# Reading an antibody interface on the ARF11 PB1 domain

An arginine projects from a strand of the PB1 domain of Auxin response factor 11 from Arabidopsis thaliana, offering both a charged tip and a long hydrocarbon stem. This tutorial compares variants of an antibody Fv directed at the surface around it. All structures and binding outcomes here come from computation, and none is measured.

Target sequence: RSRIKVQMQGTAVGRAVDLTLLRSYDELIKELEKMFEIEGELSPKDKWAIVFTDDEGDRMLVGDDPWNEFCKMAKKLFIYPSDE

Starting antibody: VH: EVQLVESGGGLVQPGGSLRLSCAASGFTFRVATMNWVRQAPGKGLEWVGEIDIFPGRVTTHYAESVKGRFTISRDDSKNSLYLQMNSLKTEDTAVYYCARQLHDIFGGEFLPLGFSPWGQGTTVTVSS VL: DIVMTQTPLSLSVTPGQPASISCKSSQSLVNSYGFTFLNWVLQKPGQSPQRLIYEASNRSSGVPDRFSGSGSGTDFTLKISRVEAEDVGVYYCMQTRQNTTFGQGTKLEIK

Here is the predicted structure of the unmutated complex.
Amino acid sequence: RSRIKVQMQGTAVGRAVDLTLLRSYDELIKELEKMFEIEGELSPKDKWAIVFTDDEGDRMLVGDDPWNEFCKMAKKLFIYPSDE
Amino acid sequence: EVQLVESGGGLVQPGGSLRLSCAASGFTFRVATMNWVRQAPGKGLEWVGEIDIFPGRVTTHYAESVKGRFTISRDDSKNSLYLQMNSLKTEDTAVYYCARQLHDIFGGEFLPLGFSPWGQGTTVTVSS
Amino acid sequence: DIVMTQTPLSLSVTPGQPASISCKSSQSLVNSYGFTFLNWVLQKPGQSPQRLIYEASNRSSGVPDRFSGSGSGTDFTLKISRVEAEDVGVYYCMQTRQNTTFGQGTKLEIK
């Protein structure tokens, strides 16, 4: 599945991103910042963080895996406030 | 291969202490919610507690039967979960399992999908 | 705590026959957008527990389709359409809406 759901903490309304249209984590970050109107806040400000779940419901960190492996695993993304 | 392996069980006298370990592999431990569950001989499953890592902070919750006596902790650098048991009672005699909570994401929150996997268990016997 | 009550506590079944296990919770296990905090766990003799059903009706990977879960609110059922010898064990319902609690367990045996 190339289109995955993305949700932000505190909102019931999810969005979708097509990973096949992106080539890197940098492109994903910029797309998500635009989509949720938080430009510069996932990077470099890091006010928000991202995890994902795979088909089994295993929670993992965005950025730990090679981009192509991430695209194969990711089912849903979740954006949440970072601790300070 | 996702695995959980408990260790540290043994024989201990009432009032004593024991520390259990759960070694994790095959998944991203530092963002996982982990649980301890026990089973007394010939009895059903009893939840002991959880340690949660969301959002970016550690929180713990305990069953009333163990609150104040048991402490769950984790060492993410060693992919290890711990259960410190103090002031042990004979009713704490059980097989102790660690288990990983799975999650879905919906409605702006994580939703629990139950425990998978469970470890093989480690036996604690509290006896005079 | 949410109390989980299973019936029956013991079940003896001839191979090939159906089995049904009831689980009732003291509070609703369904939230406002329909997510159900009910799971079924199987512990086969001499083994660790394993997740069988999650979110009331979804089978875990590797679970045969003869197992089905249903129910909503406070009343849930696990059915096995044709019991096989490998199904022997203790079945627990389990809620995760609050601090996790389990039913008493239902021991399934072959007659």
């Amino acid at each position: 599945r190339s289109r995955i759901k993305v949700q932000m903490q505190g909102t019931a309304v999810g969005r979708a991103v097509d990973l096949t249209l992106l080539r890197s984590y940098d492109e994903l970050i910029k797309e998500l910042e635009k989509m949720f109107e938080i430009e510069g806040e996932l990077s470099p400000k890091d006010k928000w963080a991202i995890v994902f779940t795979d088909d089994e419901g295993d929670r993992m960190l965005v950025g730990d895996d090679p981009w192509n492996e991430f695209c194969k695993m990711a089912k849903k993304l979740f954006i949440y406030p970072s601790d300070e | 291969e996702v695995q959980l392996v408990e260790s540290g069980g043994g024989l201990v006298q009432p009032g004593g202490s024991l520390r259990l370990s759960c070694a994790a592999s095959g998944f991203t431990f530092r963002v996982a919610t982990m649980n301890w569950v026990r089973q007394a001989p010939g009895k059903g499953l009893e939840w002991v507690g959880e340690i949660d890592i969301f959002p970016g902070r550690v929180t713990t919750h305990y069953a009333e039967s163990v609150k104040g006596r048991f402490t769950i902790s984790r060492d993410d650098s060693k992919n290890s979960l711990y259960l410190q048991m103090n002031s042990l009672k004979t009713e704490d005699t059980a097989v102790y399992y660690c288990a990983r909570q799975l999650h879905d994401i919906f409605g702006g929150e994580f939703l629990p999908l139950g425990f998978s996997p469970w470890g093989q268990g480690t036996t604690v016997t509290v006896s005079s | 705590d949410i109390v989980m009550t299973q019936t029956p506590l013991s079940l003896s079944v001839t191979p090939g026959q159906p089995a049904s296990i009831s689980c009732k919770s003291s509070q609703s296990l369904v939230n406002s957008y329909g997510f159900t905090f009910l799971n079924w766990v199987l512990q086969k003799p001499g083994q660790s527990p394993q997740r069988l059903i999650y979110e009331a009706s979804n089978r875990s990977s590797g679970v045969p389709d003869r197992f089905s879960g249903s129910g909503s609110g406070t009343d849930f059922t696990l059915k096995i359409s044709r019991v096989e010898a490998e199904d022997v064990g203790v079945y627990y319902c389990m809620q995760t809406r609050q601090n996790t609690t389990f039913g008493q367990g239902t021991k399934l045996e072959i007659k």

Numbering runs sequentially along each chain. Every substitution falls in VH, leaving VL unchanged. Numbered residues without a chain label, such as that arginine, Arg59, belong to the target.

## Around Arg59

What happens when CDR-H3 changes VH glutamate 109 to aspartate and VH phenylalanine 110 to histidine? Predicted affinity decreases, so the starting design stays. VH Phe110 rests against Val51, Arg59 and Phe78, whereas histidine hydrogen-bonds to Arg59 and keeps Phe78 but leaves Val51. VH Asp109 loses a marginal contact with Phe78, and nearby loop residues release Gln7. Lost nonpolar packing may matter, though either substitution could be responsible.

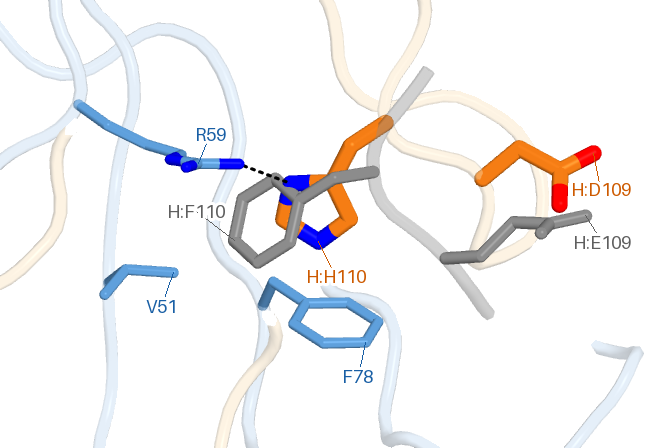
VH glutamate 109 to aspartate and VH phenylalanine 110 to histidine, with old side chains gray, new ones orange, and target Val51, Arg59 and Phe78 blue. Here and below, any dashes link polar atoms that lie close in one sampled model; the discussion ignores those that don't recur across predictions.

How does VH phenylalanine 54 to leucine fare in CDR-H2? The predicted effect is positive, making this the best design so far. The ring lies against Phe78 and Tyr80, while leucine contacts Val51, Arg59 and Tyr80. A smaller, branched side chain probably fits better between the valine and the arginine's stem.

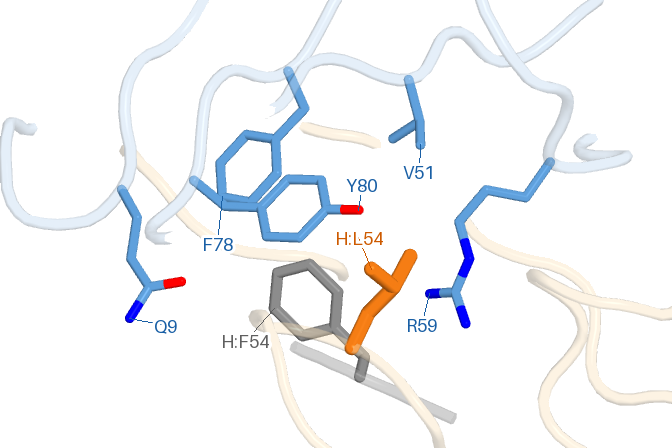
VH phenylalanine 54 to leucine beside Val51, Arg59, Phe78 and Tyr80.

What about VH threonine 28 to asparagine in CDR-H1? It is predicted to be tolerated, with little change, and is not kept. Both small polar residues lie against Met60 and Leu61. An added hydrogen bond from the VH Ile53 backbone to Arg59 brings no evident benefit.

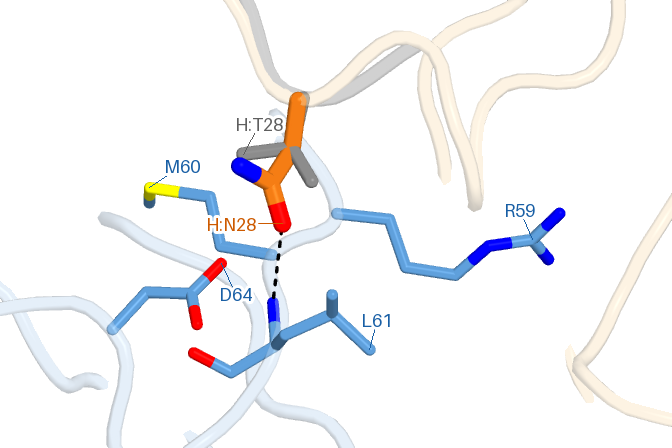
VH threonine 28 to asparagine near Arg59, Met60 and Leu61.

What follows from combining VH threonine 33 to asparagine, VH leucine 54 to tyrosine and VH leucine 102 to valine? Predicted affinity is far lower, and the set is dropped. Beforehand, VH Thr33 hydrogen-bonds to Arg59, VH Leu54 sits beside that arginine, and VH Leu102 covers Gly57. The variant cannot be placed reliably, so crowding by tyrosine is only a guess.

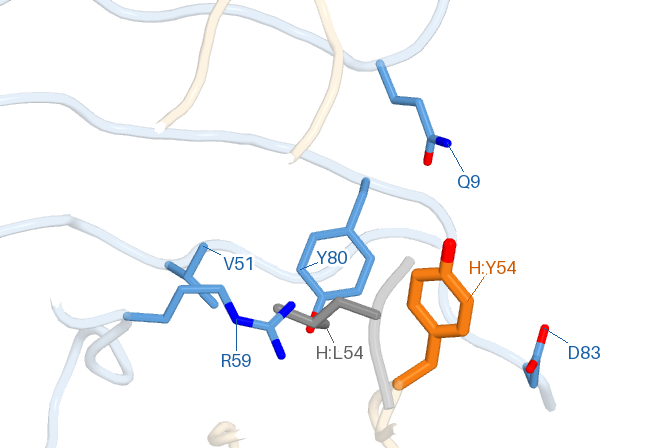
VH leucine 54 to tyrosine with Val51, Arg59 and Tyr80.

How do VH leucine 54 to isoleucine and VH phenylalanine 110 to proline fare together? The modelled interface deteriorates, and neither is carried forward. Isoleucine keeps leucine's partners and adds Phe78, but proline reaches only Phe78, leaving Val51 and Arg59. The arginine gains contact with VH His103 while losing its bond to VH Thr33. As in the first round, removing the phenyl ring is a plausible cost.

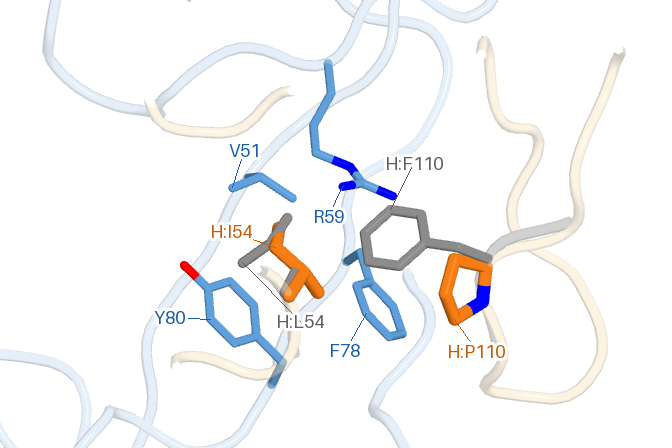
VH leucine 54 to isoleucine and VH phenylalanine 110 to proline among Val51, Arg59, Phe78 and Tyr80.

What comes of VH threonine 33 to alanine, VH histidine 103 to phenylalanine and VH serine 116 to aspartate? Predicted affinity increases, and all three are kept. Alanine gives up the hydrogen bond to Arg59, while phenylalanine leans on that arginine and preserves the backbone bond to Gly57. VH Leu102 also reaches Asp58, and VH position 116 has no lasting target contact either way. Added packing may outweigh the lost bond, but no substitution can be credited alone.

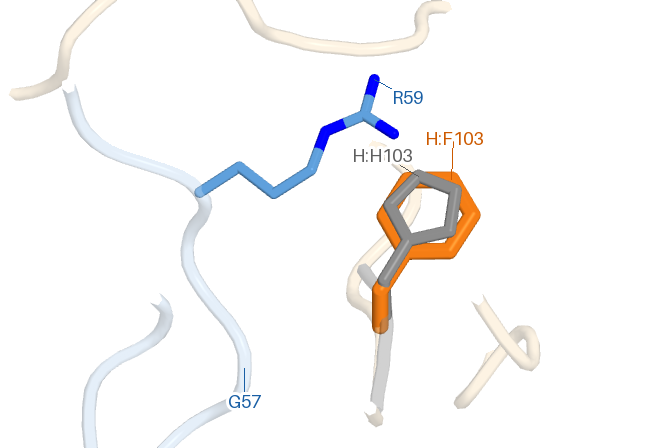
VH histidine 103 to phenylalanine beside Gly57 and Arg59.

Where do VH arginine 30 to valine, VH leucine 54 to isoleucine and VH phenylalanine 103 to histidine lead? The combination is predicted to be advantageous and becomes the best design so far. Valine retains contact with Leu61 but gives up a salt bridge to Asp64. Isoleucine keeps leucine's partners, and histidine holds Gly57 without covering Arg59. Val51 gains VH Val31 as a partner and loses VH Phe110. These contacts do not clearly explain the gain.

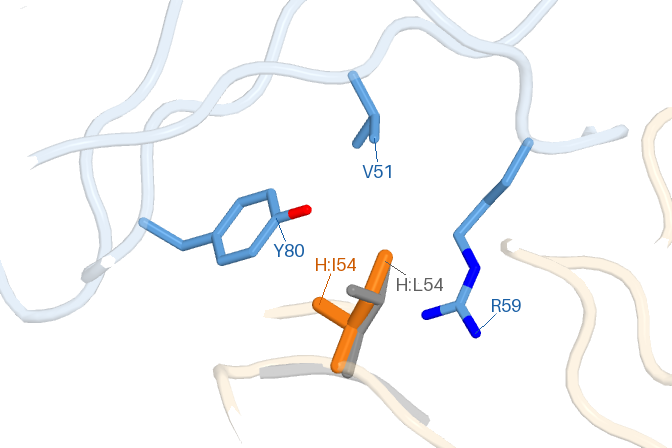
VH leucine 54 to isoleucine with Val51, Arg59 and Tyr80.

## The rim near Asp83

What is the effect of VH glycine 56 to lysine with VH aspartate 116 to serine? Predicted affinity is higher, and both are carried forward. Glycine skims Tyr80, Pro81 and Asp83, lysine only brushes Asp83, and VH position 116 still has no stable partner. VH Gly108 regains a backbone bond to Thr11 seen at the start. Both substitutions make the antibody more positive, which may suit the site's acidic residues.

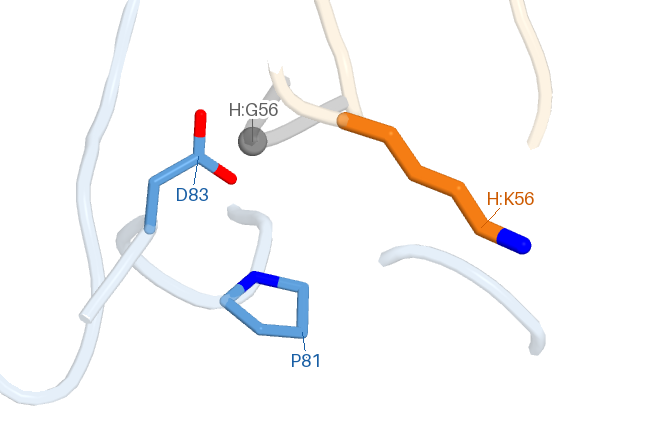
VH glycine 56 to lysine near Pro81 and Asp83.

And VH valine 30 to threonine with VH lysine 56 to arginine? The predicted effect is negative, so valine and lysine remain. Threonine replaces a methyl with a hydroxyl and nearly loses Leu61, while arginine only grazes Pro81, Ser82 and Asp83. Poorer packing against Leu61 is plausible, though this round does not isolate it.

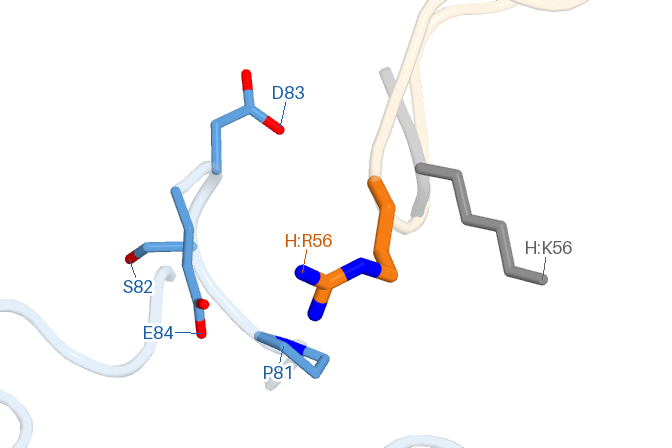
VH lysine 56 to arginine near Pro81, Ser82 and Asp83.

## The surface under CDR-H3

What does VH isoleucine 105 to histidine do alone? Predicted affinity decreases sharply, and isoleucine stays. It nestles among Gln7, Thr53, Lys76 and Phe78. Histidine keeps the backbone bond to Lys76 and contacts Lys76, Leu77 and Phe78, but leaves Gln7 and Thr53, while VH Gly108 loses its bond to Gly10. A flat, polar ring apparently fills this space poorly.

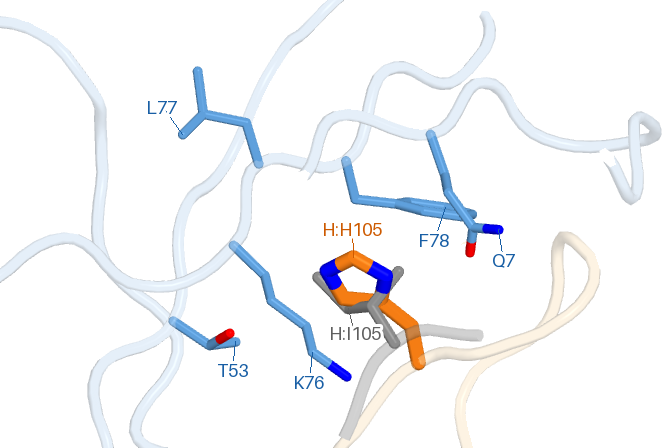
VH isoleucine 105 to histidine among Gln7, Thr53, Lys76, Leu77 and Phe78.

How does the design respond to VH leucine 102 to glutamine and VH leucine 113 to glutamate? The pair is predicted to be severely damaging and is discarded. VH Leu102 covers Gly57 and Asp58, and VH Leu113 lightly touches Glu56 and Gly57. The variant has no dependable modelled placement, so lost packing and repulsion between acidic groups remain conjectures.

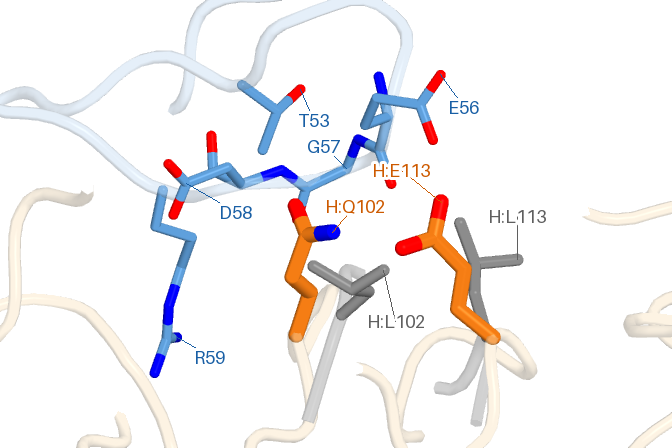
VH leucine 102 to glutamine and VH leucine 113 to glutamate, overlaid on the earlier design's pose near Glu56, Gly57 and Asp58.

What of VH isoleucine 105 to asparagine? Predicted affinity is much lower, so isoleucine is retained. Asparagine keeps Lys76, including the backbone bond, and Phe78, but like histidine it misses Gln7 and Thr53. Renewed contact between VH Phe110 and Val51 does not compensate. Both replacements suggest that this spot needs branched, nonpolar bulk.

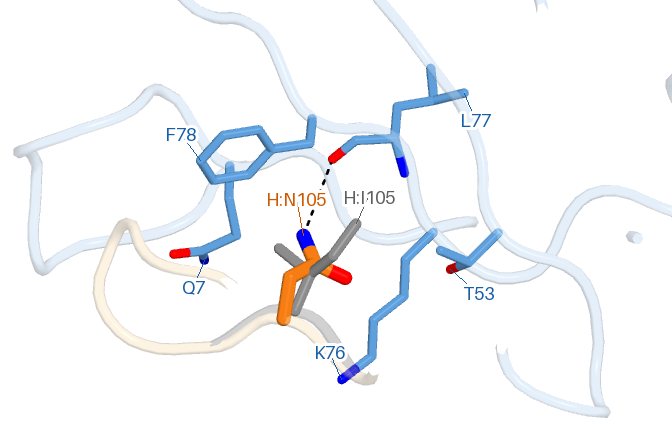
VH isoleucine 105 to asparagine with Gln7, Thr53, Lys76 and Phe78.

What happens with VH glycine 108 to asparagine? The modelled interface deteriorates, and glycine stays. Its backbone hydrogen-bonds to Gln7 and to the backbones of Gly10 and Thr11. Asparagine instead touches Gln9 and bonds to the Gly10 backbone, while VH Ile105 and VH Gly107 lose Gln7. Having no side chain probably lets glycine bring the two loops close together.

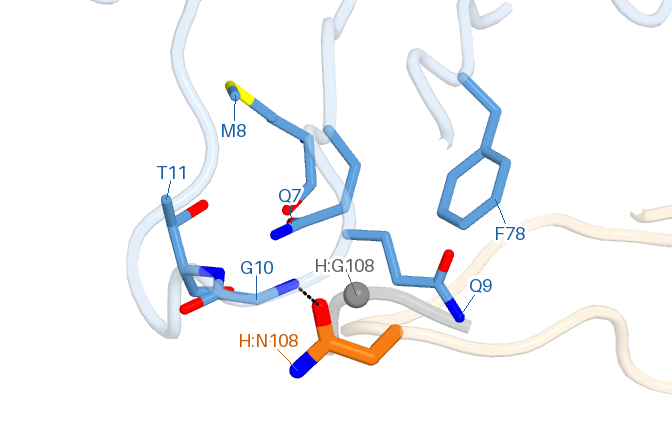
VH glycine 108 to asparagine beside Gln7, Gln9, Gly10 and Thr11.

## CDR-H2 and its neighbours

What results from VH aspartate 52 to isoleucine, VH proline 55 to isoleucine and VH arginine 100 to tryptophan? The predicted effect is strongly negative, and the set is rejected. VH Asp52 forms a salt bridge with Arg59, VH Arg100 forms one with Asp58, and VH Pro55 rests on Gln9 and Tyr80. Uncharged replacements cannot make those bridges, but the variant's placement is too uncertain to assign a cause.

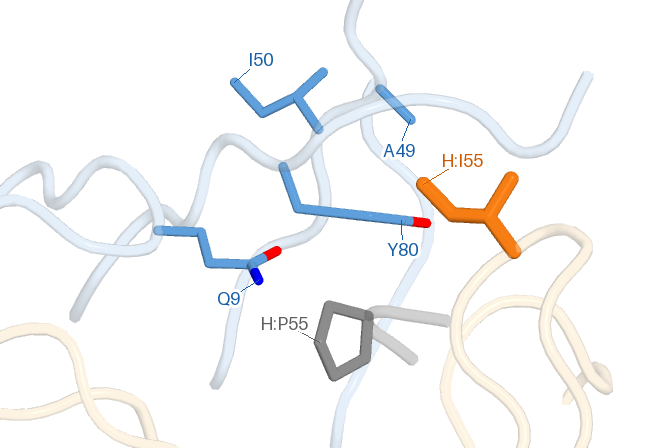
VH proline 55 to isoleucine, overlaid on the earlier design's pose near Gln9 and Tyr80.

How does VH lysine 56 to tyrosine compare? Predicted affinity decreases, leaving lysine in place. Tyrosine makes a hydrogen bond to Gln9, whereas lysine hardly reaches Asp83. Positive charge near the acidic end of the domain may be worth more than that bond, since electrostatic attraction needs no direct contact.

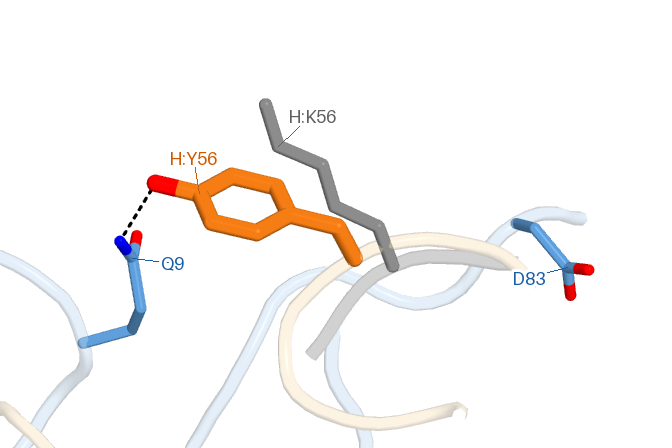
VH lysine 56 to tyrosine with Gln9 and Asp83.

What does VH proline 55 to valine bring? Predicted affinity is far lower, and proline is kept. Valine holds Tyr80 but trades Gln9 for Pro81. VH Ile54 loses Val51 and Arg59, and VH Val31 loses Val51, although VH Phe110 gains Val51 and the VH Ile53 backbone bonds to Arg59. Proline's rigid ring probably shapes the loop so that its neighbour can pack.

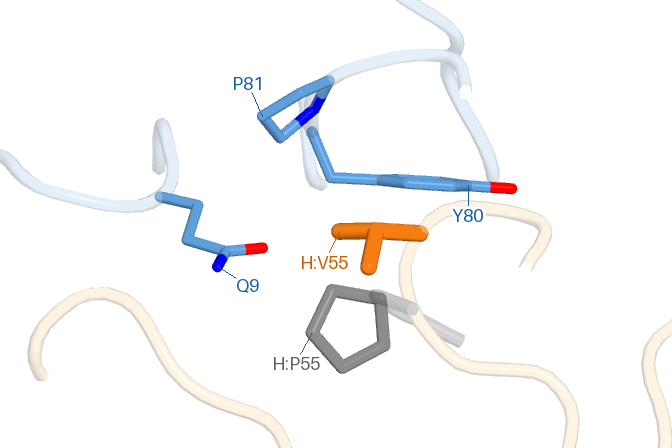
VH proline 55 to valine beside Gln9, Tyr80 and Pro81.

## The whole interface

The best design overall comes from the eighth round, with a confidently modelled interface and far higher predicted affinity than the start. It carries VH arginine 30 to valine, VH threonine 33 to alanine, VH phenylalanine 54 to isoleucine and VH glycine 56 to lysine.

Its sequence: VH: EVQLVESGGGLVQPGGSLRLSCAASGFTFVVAAMNWVRQAPGKGLEWVGEIDIIPKRVTTHYAESVKGRFTISRDDSKNSLYLQMNSLKTEDTAVYYCARQLHDIFGGEFLPLGFSPWGQGTTVTVSS VL: DIVMTQTPLSLSVTPGQPASISCKSSQSLVNSYGFTFLNWVLQKPGQSPQRLIYEASNRSSGVPDRFSGSGSGTDFTLKISRVEAEDVGVYYCMQTRQNTTFGQGTKLEIK

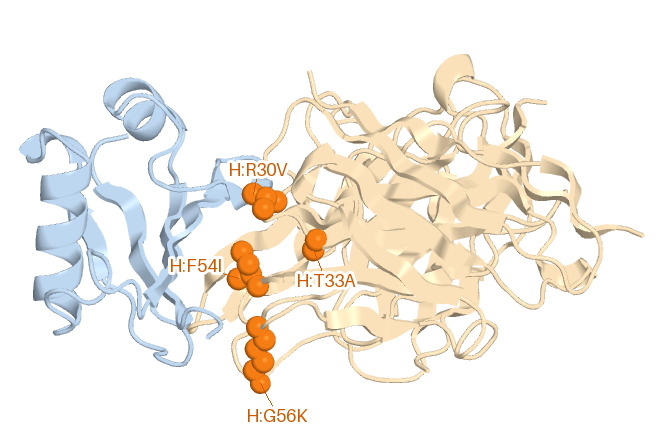
The whole final complex, with the target pale blue, the antibody pale orange, and side chains that differ from the start as orange spheres.

The predictions favor surrounding Arg59 with both charge and packing: acidic VH Asp52, nonpolar VH Val31, leucine or isoleucine at VH position 54, and aromatic VH Phe110. The best design also pairs VH Arg100 with Asp58 and VH Asp104 with Lys76, though no salt bridge is tested alone. At the rim, it places a small nonpolar residue against Leu61 and a lysine near Asp83.

Single substitutions give the clearest guidance, favoring nonpolar VH Ile105 between Thr53 and Phe78, rigid VH Pro55 against Tyr80, and VH Gly108 for backbone bonds to Gly10 and Thr11. The predictions argue against polar residues at VH position 105, against replacing that proline or glycine, and against accepting a new hydrogen bond at the expense of packing, charge or loop shape.